# Side-chain replacements in a minibinder against a PepSY-like protein

The target is a beta-lactamase-inhibitor-like PepSY-like domain-containing protein from Bacteroidota.

Target sequence: MKKIFLAAAFLTATVISSFANPIEKADPKAEAVFNKQFAAAQGAIWSKTEEGLLKVNFVWGGHSTVVYFNDKAEIIGSVRNMFYDQLPLTIIRSVESKYQSPVVIEVREISNEEGTKYALVLEEKTKRYNVRLNSLGEILSSEKVKK

Starting binder: QLFAKSNNREEKRRVRRLFRARRAARRAARRAAGEEDDDDEAGEEMTPDDLILDWKLEDVDDDQ

Predicted structure:
Amino acid sequence: MKKIFLAAAFLTATVISSFANPIEKADPKAEAVFNKQFAAAQGAIWSKTEEGLLKVNFVWGGHSTVVYFNDKAEIIGSVRNMFYDQLPLTIIRSVESKYQSPVVIEVREISNEEGTKYALVLEEKTKRYNVRLNSLGEILSSEKVKK
Amino acid sequence: QLFAKSNNREEKRRVRRLFRARRAARRAARRAAGEEDDDDEAGEEMTPDDLILDWKLEDVDDDQ
């Protein structure tokens, strides 16, 4: 494969990129559900997971958000990035009770029909951990992450 | 309630199989690239897609 198309032409590339990517023609039923549930969402980009689940990435209320749909265009789950200080106090308390002076790298809120859970990436003494908590602040797992 | 109830046991089992296959494929790819050091059980970073698929499934004993 030759490649190099480098579009050096700062340009032309941009013109061509106006074609649909990744899924410009999302299921109309899912788009209608999305627009009804997430008015004022910004920057919606539709795509599919490796497993074929339809999803949409967008910004809503200042949060990077992903929503997932089933085959019937119903919302089955969401993941939302948050700042640490936006977490419920019970979550913050649990983290600070278990980890000594952690540096929080990433905070995600995961929701589906069973409820809400939290996934944090934090650093303690140069080691990174994936920490999962339920909505009550119970730590469900804490796994060291390879950098 | 915003979220549709999943199509229960069959869908949950399918999702769990896909999740396990995805993780196994990633471990194999890391090993092929020489990035995996076998003396570690360090976990991998989770993406939003991983997190939504790794949601607790009530039928966790679906017998692989």
């Amino acid at each position: 494969m030759k490649k190099i198309f480098l579009a050096a032409a700062f340009l032309t590339a941009t013109v061509i990129s106006s074609f649909a990517n990744p899924i410009e023609k999302a299921d109309p039923k899912a788009e209608a559900v999305f627009n009804k549930q997430f008015a004022a969402a910004q920057g919606a980009i539709w795509s599919k997971t490796e497993e074929g689940l339809l999803k949409v990435n967008f910004v809503w209320g200042g949060h990077s958000t992903v929503v997932y749909f089933n085959d019937k265009a119903e919302i089955i789950g969401s993941v939302r990035n948050m700042f640490y200080d936006q977490l419920p106090l019970t979550i913050i308390r649990s983290v600070e009770s278990k980890y000594q002076s952690p540096v929080v790298i990433e905070v995600r809120e995961i929701s589906n029909e069973e409820g809400t859970k939290y996934a944090l990436v934090l650093e303690e003494k140069t080691k990174r951990y994936n920490v999962r908590l339920n909505s009550l602040g119970e730590i469900l797992s804490s796994e060291k992450v390879k950098k | 309630q915003l979220f549709a109830k999943s199509n229960n046991r069959e869908e949950k089992r399918r999702v769990r199989r896909l999740f396990r296959a995805r993780r196994a494929a990633r471990r194999a790819a890391r090993r092929a690239a020489g990035e995996e050091d076998d003396d570690d059980e360090a976990g991998e970073e989770m993406t939003p897609d991983d997190l939504i698929l790794d949601w607790k499934l009530e039928d966790v004993d679906d017998d692989q």

Every structure and binding outcome described here is a computational prediction, not a measurement.

## 1. R31A and W55F

The starting binder is the first template. Its R31 has no lasting target contact, while W55, in its second helix, lies against target I110, N112 and E114 through K117, hydrogen-bonding to N112 and E114.

The mutant is predicted to bind about as tightly, so the template stays. F55 forms no hydrogen bonds but touches target I110, K117 and R132, suggesting that an aromatic ring is enough here.

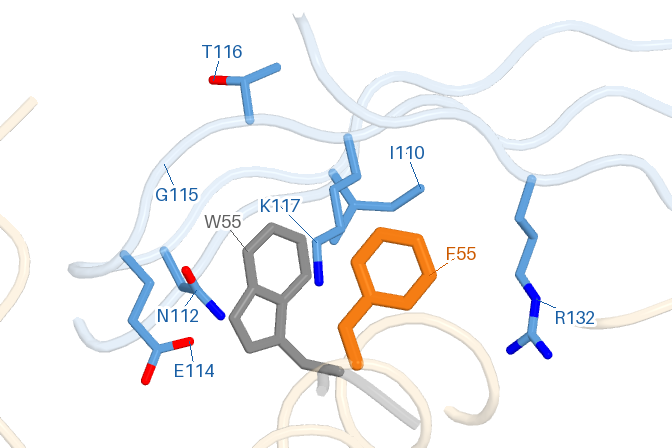
W55F beside target I110, N112, E114 and K117, with the old side chain gray, the new one orange and target residues blue. The close-ups each come from a single predicted structure, whose polar contacts are dashed; the text follows the consensus of the predictions, so the two can differ.

## 2. R22T and I52M

Binder R22, in the first helix, forms salt bridges with target E50 and E51. Binder I52, in the second, rests on target Y68, G77 and V79.

Predicted binding is essentially unchanged, and neither replacement is kept. T22 hydrogen-bonds to target E51, and binder R26 picks up the bridge to E50, perhaps compensating. M52 trades target V79 for I76 and remains hydrophobic.

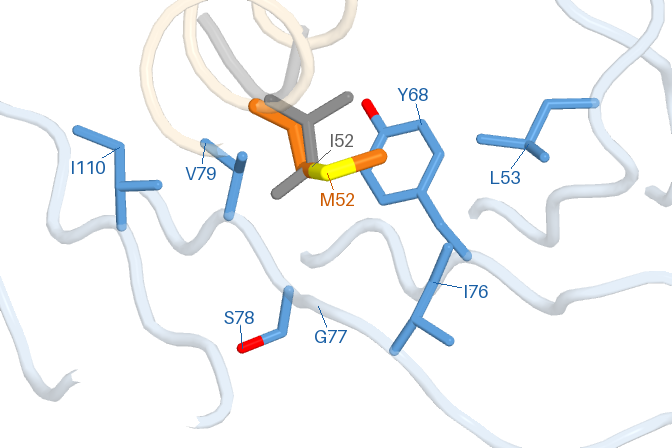
I52M near target Y68, I76, G77 and V79.

## 3. E35Y, G43R, L51R and L53H

The backbone of binder loop residue G43 pairs with target K144 and K146, and E35 also hydrogen-bonds to K146. In the second helix, L51 covers target R108, I110 and A119, and L53 touches target E51.

By the model, this mutant is less likely to bind, and it is dropped. No reliable complex emerges, so the loss cannot be traced to any one replacement.

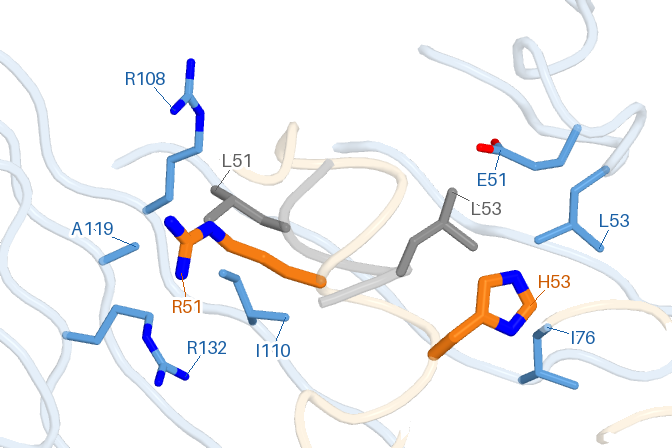
L51R and L53H with target E51, R108, I110 and A119.

## 4. A4S, D40N, D49P and K56A

Binder A4 pairs backbones with target I75, D40 has no stable contact, and K56 grazes target E114. Binder D49 touches target T49, forms a salt bridge with K55 and hydrogen-bonds to Y68.

Predicted binding is weaker, and the template stands. The mutant's placement is uncertain. D49P is a plausible cause, since proline has neither the carboxylate nor a backbone NH to donate.

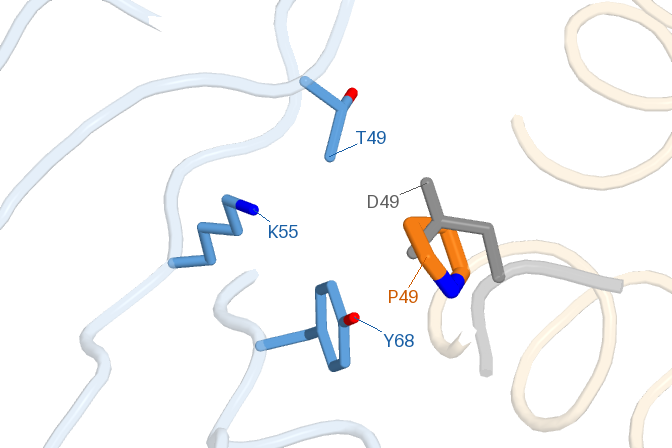
D49P beside target T49, K55 and Y68.

## 5. S6R and L51Y

Binder S6, in the N-terminal loop, brushes target E113, and L51 sits on target R108, I110 and A119.

The mutant is about as likely to bind, by the model, and is set aside. Y51 keeps the same neighbors, so this patch apparently has room for a ring. R6 stays peripheral, and backbone hydrogen bonds from binder G43, E44 and P48 are lost.

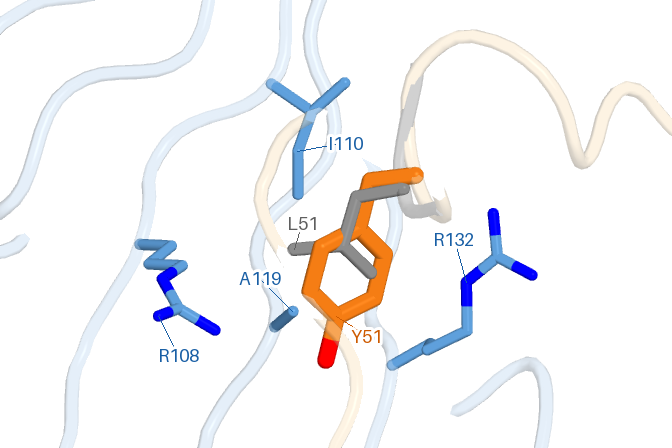
L51Y over target R108, I110, A119 and R132.

## 6. E36D and W55F

Binder E36 is a loop residue without a regular partner, whereas W55 spans target I110 and the loop around E114.

Predicted affinity holds level, leaving the template in place. F55 again settles against target I110, K117 and R132, further evidence that the indole's hydrogen bonds are dispensable.

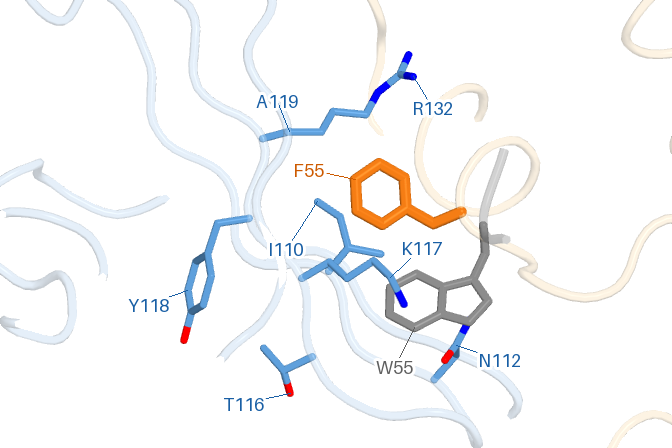
W55F near target I110, N112, K117 and R132.

## 7. R30V, L51M, D54K and E58Q

Binder R30 skims target K146, and E58 has no persistent contact. L51 occupies the patch at target I110, and D54 forms a salt bridge with target R132.

This mutant is predicted to bind more weakly and is discarded. The model cannot place it with confidence. D54K would turn attraction to target R132 into repulsion, though the other replacements may contribute.

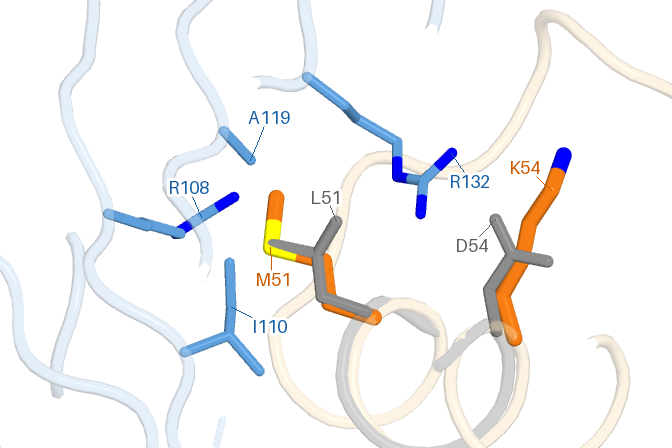
L51M and D54K beside target R108, I110, A119 and R132.

## 8. R30Q and G43M

Binder R30 lies at the fringe near target K146, and G43 hydrogen-bonds to the backbone of target K144 and K146.

The prediction shows no real change in binding, and the template remains. M43 preserves both bonds, probably because backbone pairing asks little of the side chain. Q30 stays marginal.

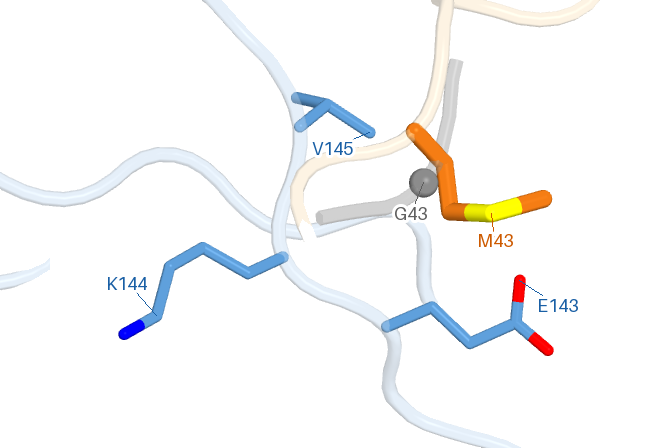
G43M alongside target E143, K144 and V145.

## 9. F3Y and I52F

Binder F3, in the N-terminal loop, sits between target I75 through S78 and S111 through E113. Binder I52 meets target Y68, G77 and V79.

The mutant is predicted to bind much more tightly and becomes the template. Y3 adds a hydrogen bond to target S78, F52 lies against Y68, I76 and G77, and binder F19 now reaches target E51. A broad ring may suit the surface over G77, which has no side chain, but this mutant cannot separate the two replacements.

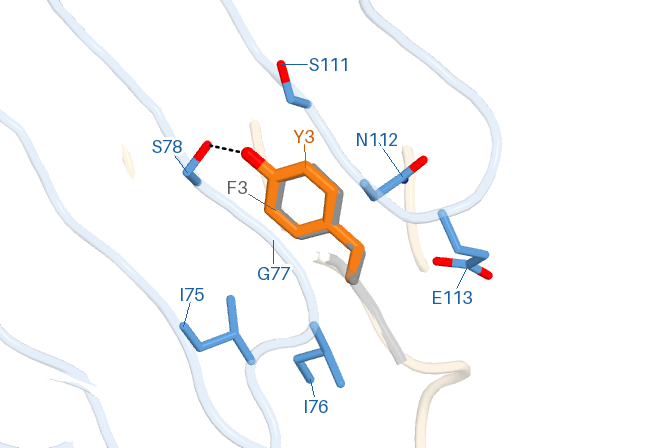
F3Y among target I75, I76, G77, S78 and S111 through E113.

## 10. P48L and W55K

In the new template's second helix, P48 touches target V79 and R108 and makes a backbone hydrogen bond to Y68. Binder W55 covers target I110 and the adjoining loop.

By the model, the mutant is far less likely to bind, and it is rejected. It has no dependable docked structure. Lysine would remove the ring and bring positive charge near target K117 and R132, although P48L may also matter.

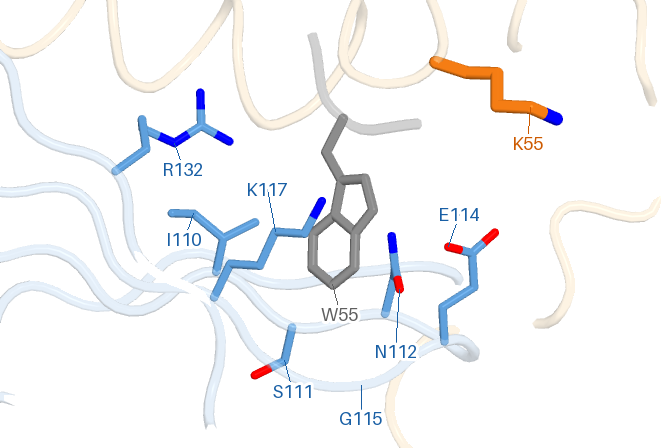
W55K laid onto the template's pose, near target I110, E114, K117 and R132.

## 11. G43Q, D49I, L51E and E58Y

Binder G43 pairs with the backbone of target K144, and L51 covers target R108, I110 and A119. Binder D49 and E58 form salt bridges with target K55 and K117, respectively.

Much weaker binding is predicted, so the template stays. Both bridges disappear, as do the backbone pairing and D49's side-chain hydrogen bond to target Y68. Binder E51 gains a bridge to target R132 but leaves R108 and A119. The new bridge apparently cannot offset so many losses.

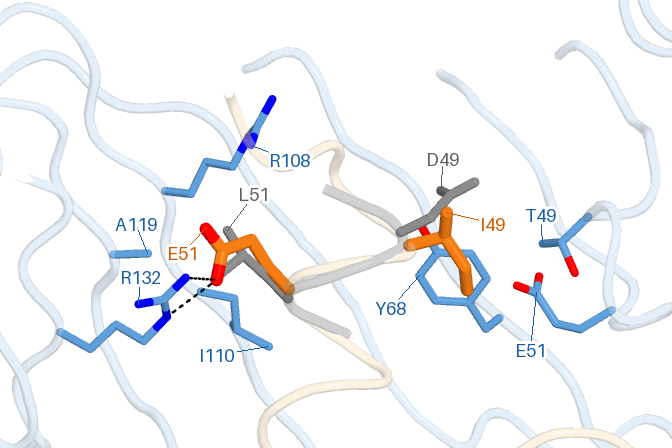
D49I and L51E, with the old binder laid onto the new pose, near target T49, Y68, I110 and R132.

## 12. Y3F, F19L, D49L and L51K

Binder Y3 hydrogen-bonds to target S78, and F19, in the first helix, touches target E51. Binder D49 engages target K55 and Y68, while L51 lies beside target R108.

The mutant is predicted to bind far more weakly and is not kept. Its position on the target is unresolved. Leucine cannot supply D49's polar side-chain bonds, which offers one possible explanation.

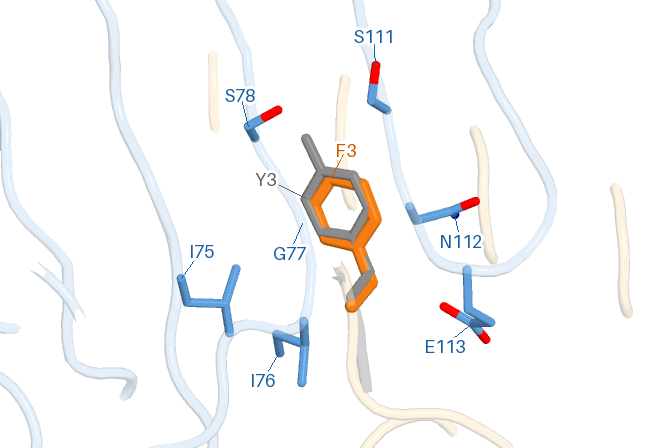
Y3F near target I75 through S78 and S111 through E113.

## 13. L2Q, F19L, D49M and L51M

Binder L2 leans on target Q37, and F19 on target E51. Binder D49 bridges to target K55, and L51 covers target I110.

Binding is much less likely, by the model, and the template is retained. No trustworthy arrangement is found. The lost acid at binder position 49 is again a suspect, but so is F19L, which the previous mutant shares.

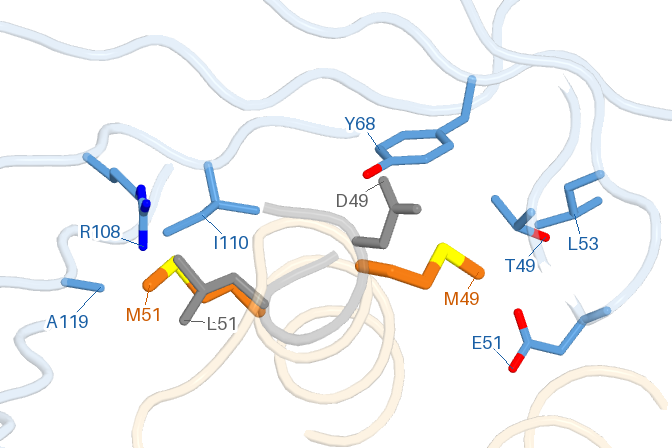
D49M and L51M with target T49, Y68, R108 and I110.

## 14. R22N, L51Q, L53K and W55E

Binder R22 forms a salt bridge with target E51, which binder L53 also touches. Binder L51 and W55 flank target I110.

Predicted binding is far weaker, and the mutant is abandoned. The model gives no credible complex. Making three hydrophobic residues polar at once probably strips the second helix of much of its contact surface.

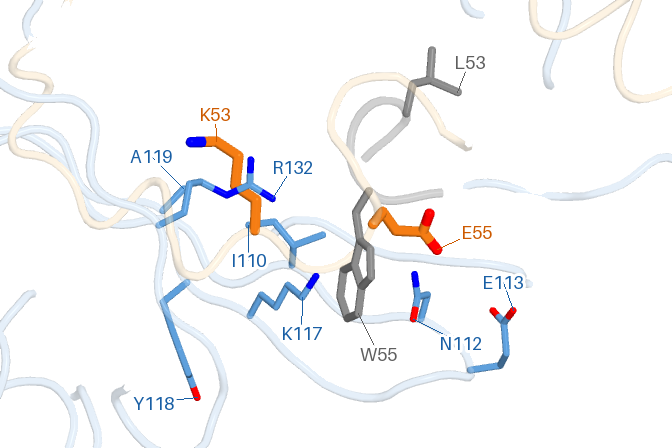
W55E and L53K laid onto the template's pose, with target I110, N112, K117 and R132.

## 15. Y3F, F19Y, K56W and D59G

Binder Y3 hydrogen-bonds to target S78, and F19 touches target E51. Binder K56 forms a salt bridge with target E113, while D59, in the C-terminal tail, sits near the like-charged target E114.

This mutant is predicted to bind more tightly and takes over as the template. W56 reaches target L53 and I76, G59 removes the repulsion, and Y19 stays on target E51. Binder E11 also gains contacts with target N70 and D71. Added hydrophobic contact and charge relief may both help. F3 gives up the bond to target S78, which suggests that I52F drove the earlier gain.

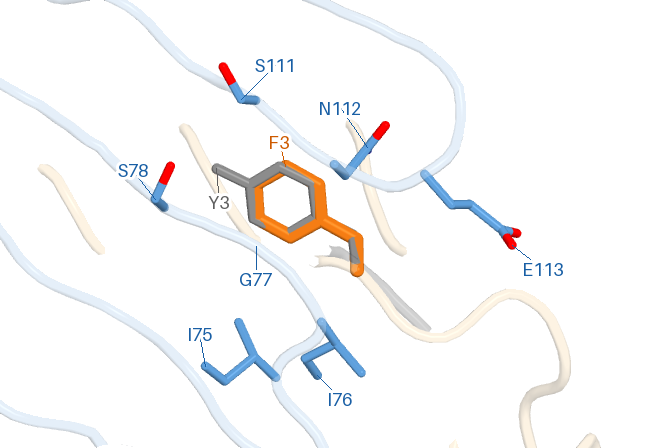
Y3F between target I75 through S78 and S111 through E113.

## 16. P48A and W55F

Binder P48 rests on target V79 and R108, and W55 lies along target I110 and the adjoining loop, hydrogen-bonding to E114.

By the model, binding is about equally likely, so the template stays. A48 keeps target V79 and makes a backbone hydrogen bond to Y68. F55 retains most of tryptophan's neighbors, consistent with the ring being what counts.

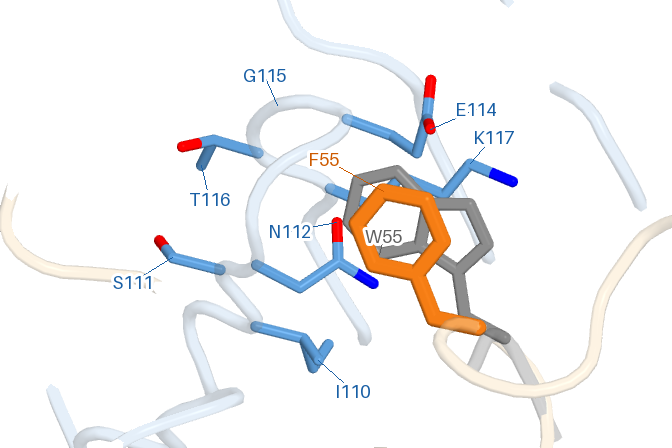
W55F against target I110, N112 and E114 through K117.

## 17. P48A and L51Y

Binder P48 touches target V79 and R108, and L51 contacts target R108, I110, A119 and R132.

The mutant is predicted to bind much as the template does and is not adopted. A48 touches only target V79, and Y51 keeps leucine's partners. The larger ring seems to fit without adding anything useful.

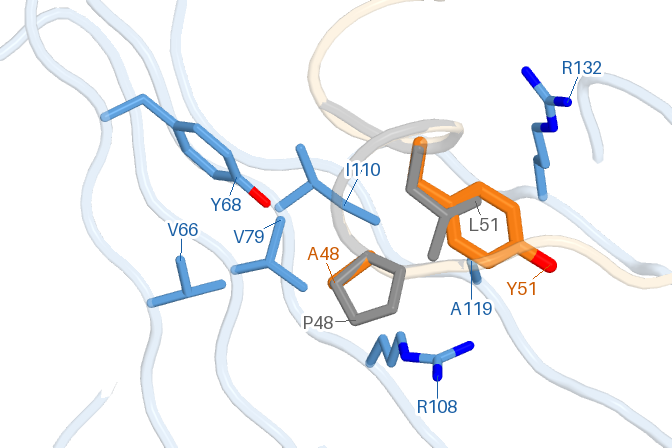
L51Y and P48A near target V79, R108, I110, A119 and R132.

## 18. M46K and L51R

Binder M46, in the loop before the second helix, hydrogen-bonds through its backbone to target R108. Binder L51 lies between that arginine and target R132.

Predicted affinity hardly moves, and the template is unchanged. K46 keeps the backbone bond. R51 still touches target I110 and A119 and hydrogen-bonds to N130, while binder E58 gains a salt bridge with target R132. These contacts may balance the new repulsion from target R108, so L51R need not explain the loss in mutant 3.

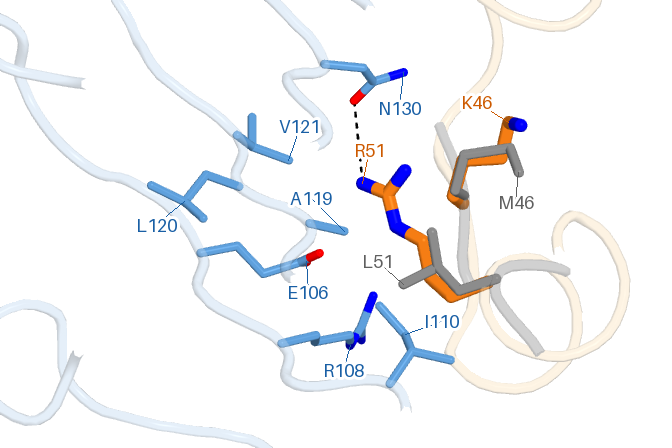
L51R and M46K with target R108, I110, A119 and N130.

## 19. Y19F, D39Q, E44G and D49E

Binder Y19 touches target E51, D39 brushes K144 and K146, and E44 makes a backbone hydrogen bond to N130. Binder D49 engages target T49, K55 and Y68.

The mutant is predicted to bind comparably, and the template stands. F19 stays on target E51. Q39 and G44 make no lasting contact, but binder M46 reaches target A119 and V121. E49 keeps the salt bridge to target K55 without the side-chain bond to Y68, suggesting that the charge matters more.

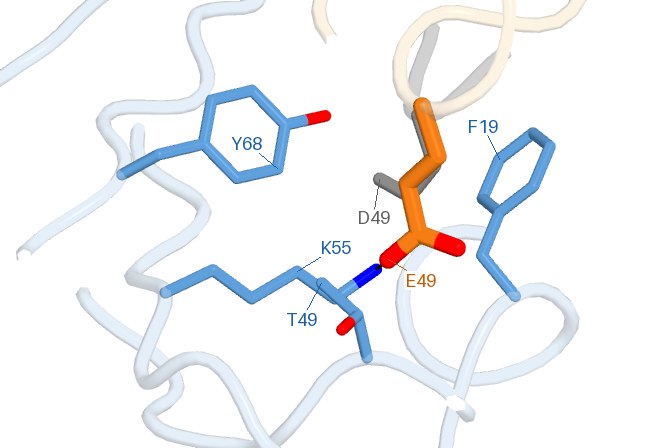
D49E beside target T49, K55 and Y68.

## What the predictions favor

The best design is mutant 15, which carries F19Y, I52F, K56W and D59G. It is predicted to bind much more tightly than the starting binder, with a confidently modelled interface.

Final binder: QLFAKSNNREEKRRVRRLYRARRAARRAARRAAGEEDDDDEAGEEMTPDDLFLDWWLEGVDDDQ

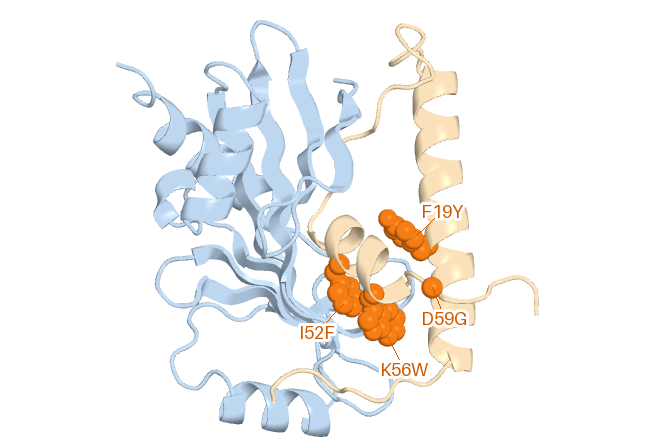
The final complex, with the target pale blue, the binder pale orange and the side chains that differ from the start as orange spheres.

The predictions favor aromatic residues on the binder's second helix: F52 over target Y68, I76 and G77, W56 against target L53 and I76, and tryptophan or phenylalanine at 55 beside target I110. Binder position 49 appears to need an acid facing target K55. Position 48 accepts proline or alanine, and position 51 accepts leucine, tyrosine or arginine, all able to cover target I110 and A119.

Outside that helix, the model favors phenylalanine or tyrosine at binder position 3, next to the backbone pairing of A4 with target I75. Either ring also serves at position 19, against target E51.

Changes to avoid are removing the acid at binder position 49, putting a charge at 55, reversing the charge at 54 and making the helix's hydrophobic face broadly polar. Each appeared only alongside other replacements, so these cautions remain inferences.